# Designing a minibinder against Erwinia amylovora ORF9

The target is ORF9 from Erwinia amylovora, possibly a single domain of it: MKNWYVLAFTSNKFGAVERFLKLNKIEFLCPMHEHSYSRPDKSFSIRKSLVPTFPGYLFVYLDFNETHPEKLARFQYIYGLITFSNAPMAVPEVTIQVIAYTCSVVKTASSVKKIISHDFAAILLTEEPKKRSVMLLNYLCENHSQSVKEVKYAS

The starting binder is: MKERLDAAFERRLRAYHRLNRRIMRRGFSGRKASERQIQRDRRESRAHLRALLRLVELIEEAERRQ

Structure prediction before any mutation:
């Protein structure tokens, strides 16, 4: 059965990671937002670009019987999946739905229902991108711990 | 000041990623970790995240003073 997981990657290599995921037919979601900036030297023009909401992290939709996680980690710019205790941490579907509602997203074909969550809003309203990524990881880790007090292994 | 904080953040972030990779590889290797090793890794993982959060807060403060 497929679940959503957090993929950690080299933050300035999203283009290469996106291509890798698409070539391997891996569904993913990368939250983005607009960033406006101007160059301080001779140009005062305003530029707009899409930047990652959570630099260095995106969500992948995987079944480990179909895609072994090491296949992803072998790619030059992928560090691996974020773990909890002894396994990759599954992201709750509701969290994915909140992200899809509140962010512009880059994804392959995927049906993702959108809903609103007040608990996640503080993270998305944080201005510093590095802080948003760390807040995301802490949020997911703490909510996973609260949902699963006893770790169950396939044995 | 901010540059030193950024370097500390990157070092801690890399350590966090190395821990995750190690845990993932162990989980899919067929070898079982002892309960003590699992709890040690869990504590280490949480310590990394707490330190990273503290570091980004310090970076945010340093940027506000620019």
């Amino acid at each position: 059965m497929k679940n959503w997981y957090v993929l950690a990657f080299t933050s300035n290599k999203f283009g290469a990671v996106e291509r890798f995921l698409k070539l391997n037919k891996i569904e993913f979601l990368c939250p983005m937002h607009e960033h406006s900036y101007s160059r301080p030297d001779k140009s005062f023009s305003i530029r707009k670009s899409l930047v990652p909401t959570f630099p260095g992290y995106l969500f992948v939709y995987l079944d480990f019987n179909e895609t072994h996680p090491e296949k992803l980690a072998r790619f030059q710019y992928i560090y691996g999946l974020i773990t909890f205790s002894n396994a990759p941490m599954a992201v709750p579907e509701v969290t994915i739905q909140v992200i899809a509602y509140t962010c512009s997203v880059v994804k392959t074909a995927s049906s993702v229902k959108k809903i609103i969550s007040h608990d996640f809003a503080a993270i998305l309203l944080t201005e510093e991108p590095k802080k948003r990524s760390v807040m995301l990881l802490n949020y997911l880790c703490e909510n996973h711990s609260q949902s699963v007090k006893e770790v169950k292994y396939a044995s | 000041m901010k540059e030193r904080l950024d370097a500390a953040f990157e070092r801690r972030l890399r350590a966090y990623h190395r821990l995750n990779r190690r845990i993932m590889r162990r989980g899919f290797s067929g070898r079982k970790a002892s309960e003590r090793q699992i709890q040690r890794d869990r504590r280490e993982s949480r310590a990394h995240l707490r330190a990273l959060l503290r570091l980004v807060e310090l970076i945010e403060e340093a940027e506000r003073r620019q």

All structures and outcomes described here are computed rather than measured, and real binding may differ.

## 1. Y16L and H17S

Can the Y16L/H17S variant out-bind the starting design? No, it is predicted to fall short. On the binder's first helix, H17 rests against target A8, Y57 and Y79 and hydrogen-bonds to Y57, whereas the smaller serine reaches only Y79. L16 also loses tyrosine's faint touch on target I82. Removing histidine looks costlier, but the substitutions are not tested separately.

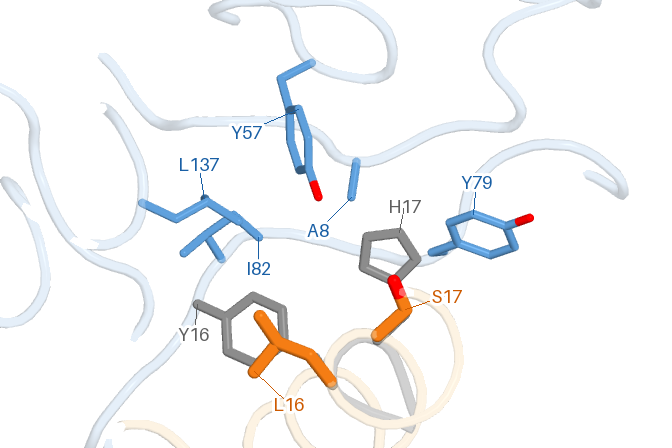
Y16L and H17S, with old side chains gray, new ones orange, and target A8, Y57, Y79, I82 and L137 blue. Throughout, dashed lines are the polar contacts of just the one model drawn; some don't hold up in repeat predictions, and the text doesn't count them.

## 2. N20L

Could N20L cost the binder some of its grip? Yes, the modelled grip loosens. N20, on the first helix, hydrogen-bonds to the backbone and side chain of target T83. Leucine lies against target L81, I82 and T83, but its hydrocarbon side chain cannot form those bonds, and the packing apparently fails to compensate.

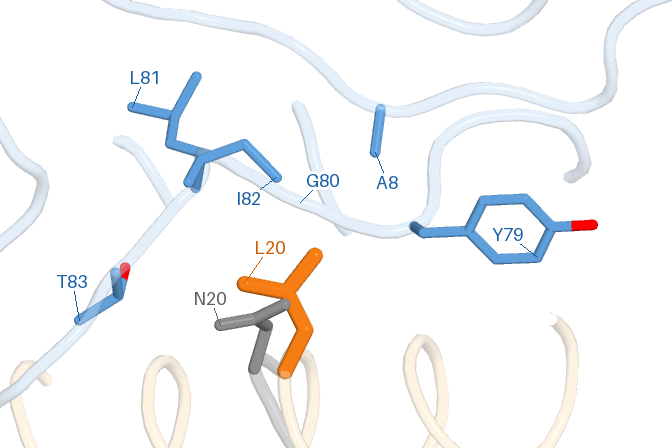
N20L beside target L81, I82 and T83.

## 3. F9M and N20L

Any binding penalty from F9M with N20L? Yes, a large predicted penalty. In the parent sequence, first-helix F9 leans on target K130 and V134, while N20 bonds to target T83. The variant cannot be placed reliably on the target, so no new contacts are available to explain the drop.

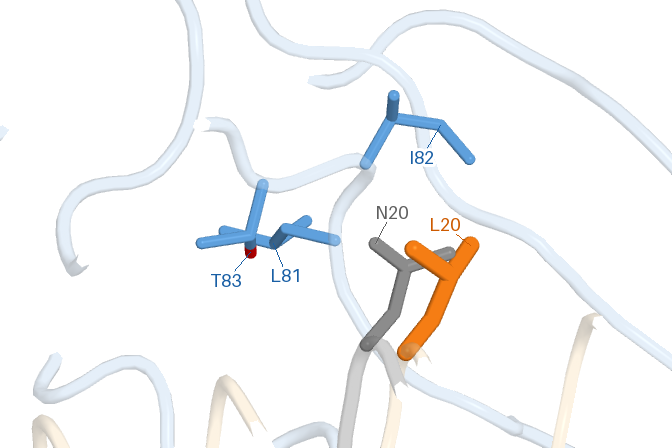
N20L with target L81, I82 and T83.

## 4. F9E

Does the F9E variant improve binding? No, predicted binding is neither better nor worse. Glutamate trades the ring's packing against target K130 and V134 for a salt bridge to K130. The exchange may be roughly even, although contacts elsewhere shift too. The parent sequence keeps F9.

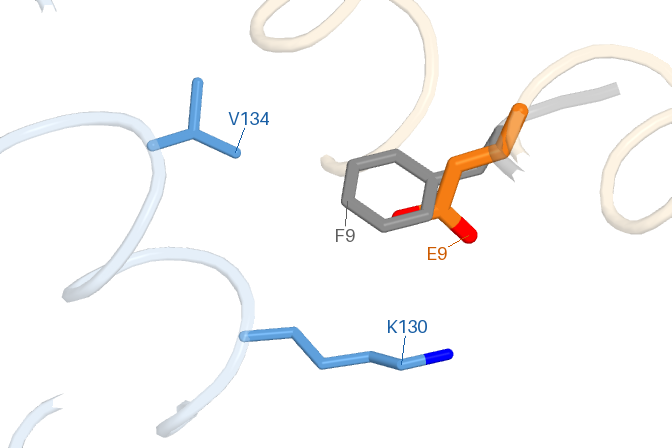
F9E near target K130 and V134.

## 5. M24E and G27A

Would you call M24E with G27A a gain or a loss? Seemingly a gain, by prediction. Late in the first helix, M24 touches target P69, while E24 instead meets target G80 and L81 and hydrogen-bonds to the L81 backbone. A27 sits more firmly against target N86 than glycine does. Exposed backbone plausibly suits a polar partner, but either substitution could be responsible. Both enter the parent sequence.

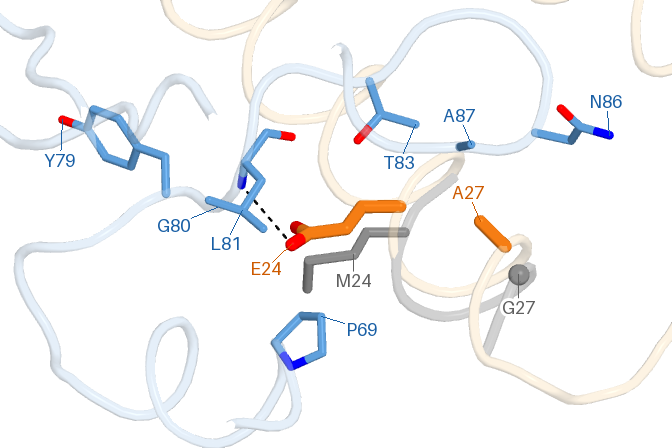
M24E and G27A among target P69, G80, L81 and N86.

## 6. I23V

What is the net effect of adding I23V to the parent sequence? A net gain in computed binding. At this first-helix position, isoleucine contacts target T83, and valine contacts both T83 and N86. Binder N20 also recovers a hydrogen bond to target T83, and binder Y16 settles against target I82. The shorter side chain may let the helix seat better. V23 is carried forward.

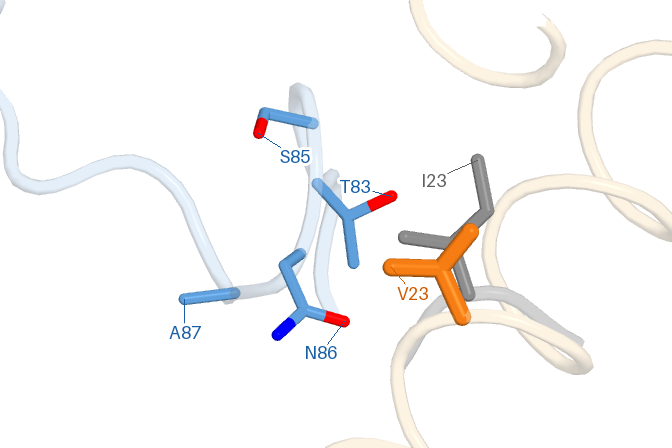
I23V beside target T83 and N86.

## 7. E24K

Can the E24K variant out-bind the parent sequence? No, it is expected to fall far short. Binder E24 touches target P69 and L81 and bonds to the L81 backbone. Lysine reverses the charge and cannot accept a hydrogen bond as glutamate can. That may be the cause, but the variant yields no dependable bound structure to check.

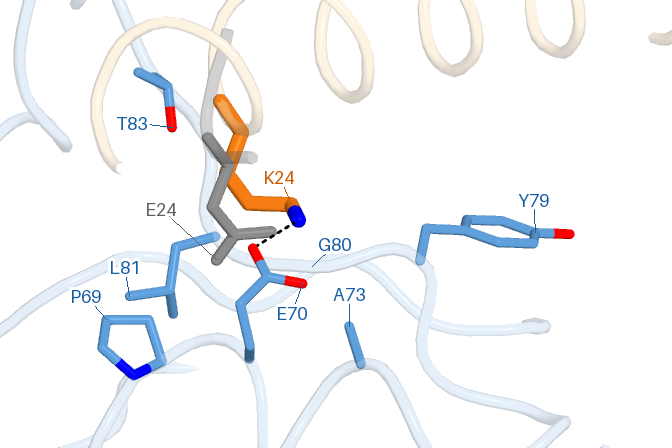
E24K with target P69, E70, G80 and L81.

## 8. M1N and R42E

Could M1N with R42E cost the binder some grip? No, the predicted grip tightens. Binder position 1 makes no lasting target contact in either form. On the second helix, E42 keeps arginine's packing against target F84 and S85 and its hydrogen bond to S85, while removing a positive charge near target K152. Reduced repulsion is a reasonable explanation, though R42E is not tested alone. Both substitutions are kept.

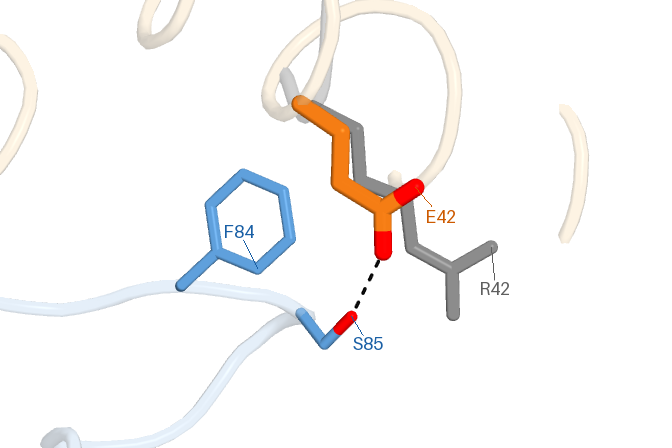
R42E beside target F84 and S85.

## 9. F28R and E42R

Any binding penalty from F28R with E42R? Yes, a heavy one in the prediction. First-helix F28 nestles among the nonpolar target residues F64, P69 and P88, whereas arginine contacts only P69 and E70. Restoring binder R42 also gives up that position's hold on target F84 and S85. Charge probably suits the nonpolar patch poorly, though both substitutions may contribute.

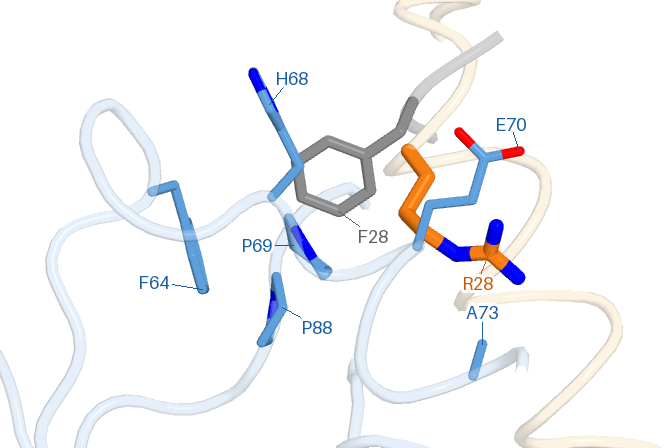
F28R among target F64, P69, E70 and P88.

## 10. F28W and E60D

Is the F28W/E60D variant an improvement? No, it is a predicted regression. W28 retains phenylalanine's partners and adds target H68. On the second helix, however, the shorter D60 loses glutamate's salt bridge to target K131 and lies near negatively charged target E128. Repulsion could explain the result, but tryptophan's bulk cannot be ruled out.

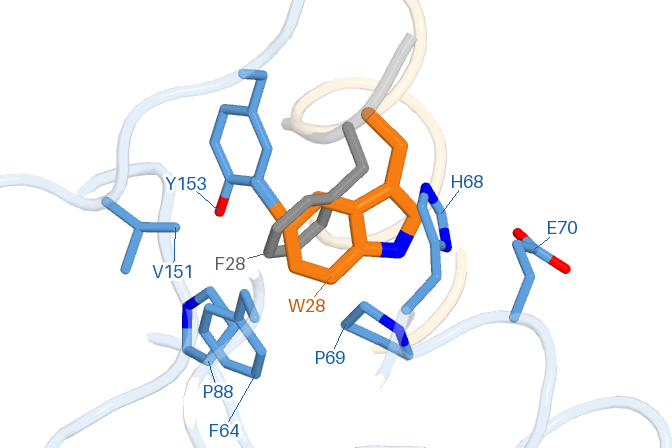
F28W with target F64, H68, P69 and P88.

## 11. R46K and E60Y

In your view, is R46K with E60Y a gain or a loss? Seemingly neither; the prediction is a wash. Second-helix K46 keeps arginine's contact with target F84 and adds C141. Y60 exchanges the salt bridge for packing along target E128, K130 and K131 and a hydrogen bond to the K130 backbone. These changes may offset each other, and neither is kept.

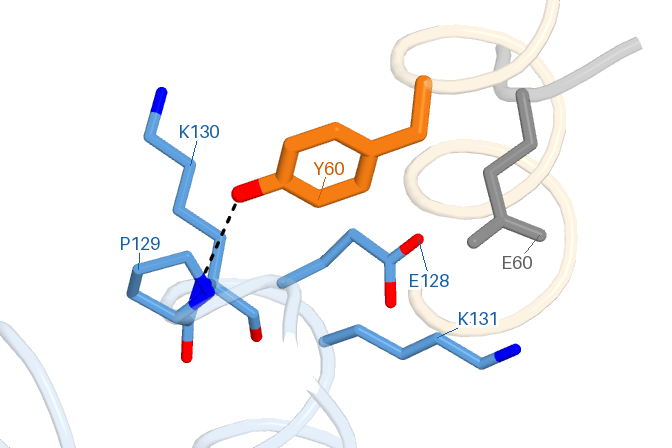
E60Y beside target E128, K130 and K131.

## 12. L13W and I38M

What is the net effect of L13W with I38M? A large net loss in modelled binding. First-helix L13 only grazes target Y57, while tryptophan hydrogen-bonds to it and reaches target Y79. Second-helix M38 meets target S85 and N86, as isoleucine does. Nearby, binder Y16 loses target I82 and L137, and binder H17 loses target A8, suggesting that the bulky ring may displace its neighbours.

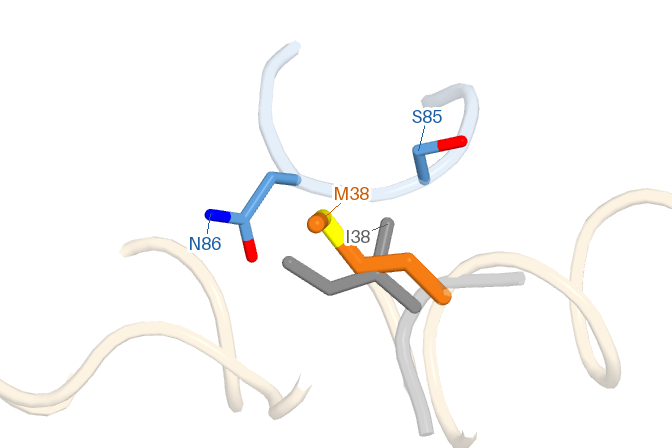
I38M next to target S85 and N86.

## 13. R46A and L49G

Can the R46A/L49G variant out-bind the parent sequence? No, it falls short in the prediction. A46 loses arginine's contact with target F84 and merely brushes C141. Binder L49 covers target L137 and C141, whereas glycine offers only a backbone hydrogen bond to target N138. Lost nonpolar packing probably matters, and glycine may also destabilize the second helix.

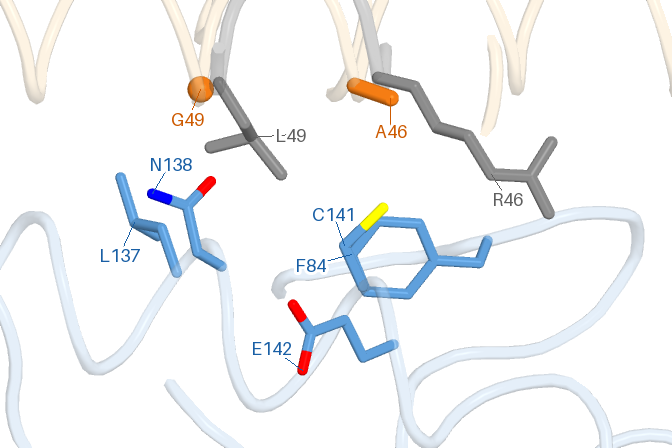
R46A and L49G with target F84, L137, N138 and C141.

## 14. D6E and R46F

Could D6E with R46F weaken the binder's grip? No, the computed grip stays about as before. First-helix D6 scarcely reaches target K130, and E6 has no stable partner. F46 extends beyond target F84 to C141, E142 and S145, but binder Y16 and S45 lose packing, perhaps cancelling any benefit. The parent sequence stands.

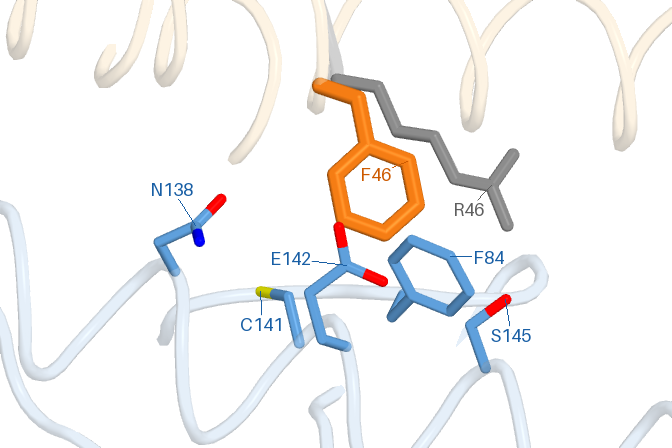
R46F among target F84, C141, E142 and S145.

## 15. H17F and E60W

Any binding penalty from H17F with E60W? Yes, a penalty is expected. F17 preserves histidine's packing against target A8, Y57 and Y79 but cannot hydrogen-bond to Y57. W60 rests on target E128 and gives up the salt bridge to target K131, which binder E57 takes over. Aromatic packing may be a poor replacement for these polar contacts, though each substitution's share is unknown.

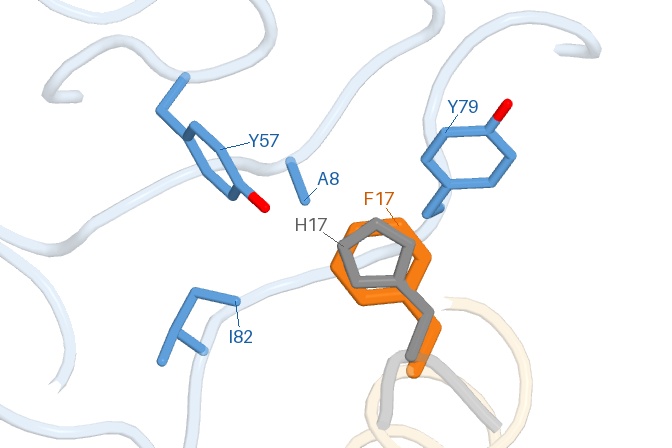
H17F beside target A8, Y57 and Y79.

## 16. D6E

Does D6E alone improve binding? No, predicted binding is essentially unchanged. Aspartate's fleeting contact with target K130 disappears, and glutamate finds no steady replacement. Binder position 6 seems peripheral to the interface, and the parent sequence retains D6.

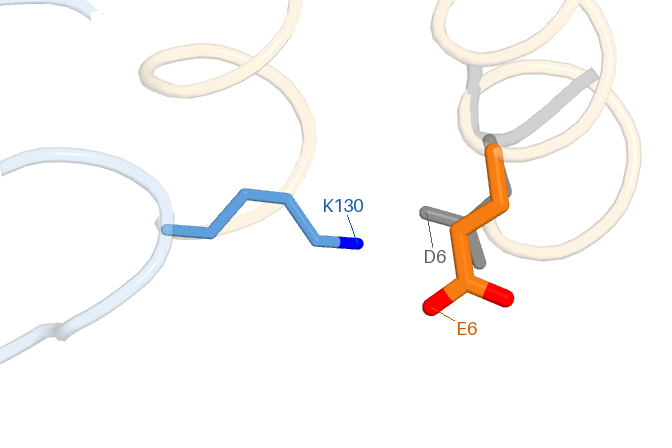
D6E near target K130.

## 17. E24Q and F28R

Would you judge E24Q with F28R a gain or a loss? Seemingly a large loss, as modelled. Q24 keeps the hydrogen bond to the target's L81 backbone, but its packing moves from target P69 and L81 to Y153. R28 leaves target F64, P69 and P88 for a salt bridge with E70. Both variants containing F28R fare much worse, which implicates the lost ring without isolating it.

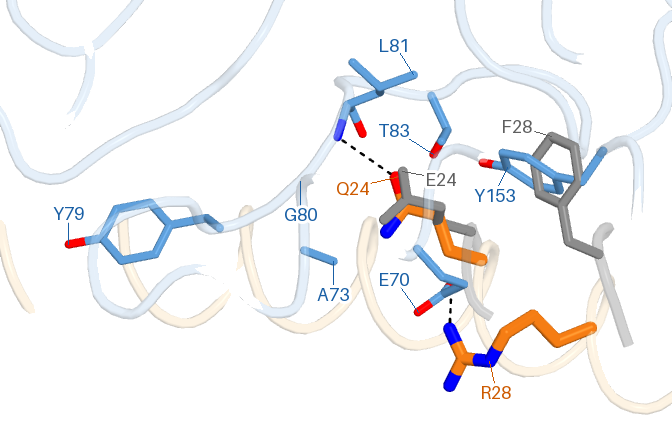
E24Q and F28R with target E70, L81 and Y153.

## What this target wants from a binder

The best design carries M1N, I23V, M24E, G27A and R42E, and is predicted to bind far better than the start, with a confidently modelled interface.

Its sequence is: NKERLDAAFERRLRAYHRLNRRVERRAFSGRKASERQIQRDERESRAHLRALLRLVELIEEAERRQ

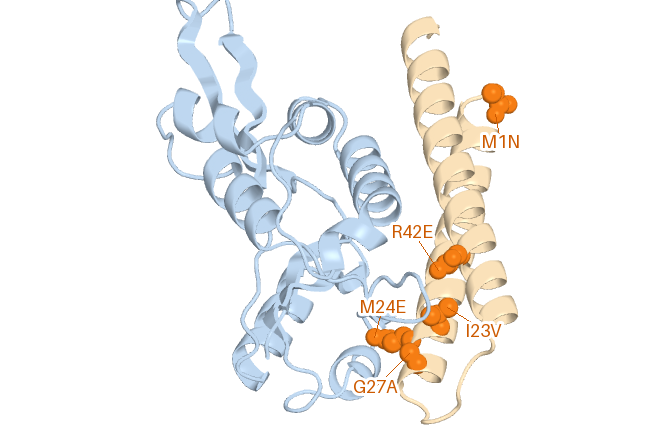
The final complex, with the target pale blue, the binder pale orange and side chains that differ from the start as orange spheres.

Along the target's stretch from L81 to N86, the predictions favor hydrogen-bonding side chains at binder N20, E24 and E42, together with a compact V23. They also favor binder H17, which both packs and bonds at target Y57, and nonpolar cover from binder F28 over target F64, P69 and P88 and from binder L49 over target L137 and C141. Binder E60 supplies a charge partner for target K131. Several of these preferences are inferred from paired substitutions.

The predictions disfavor leucine at binder position 20 and lysine at 24. Paired variants also caution against arginine at 28, tryptophan at 13, glycine at 49, aspartate or tryptophan at 60, and serine or phenylalanine at 17. Binder positions 6, 9 and 46 tolerate some changes, but extra contacts alone do not ensure better predicted binding.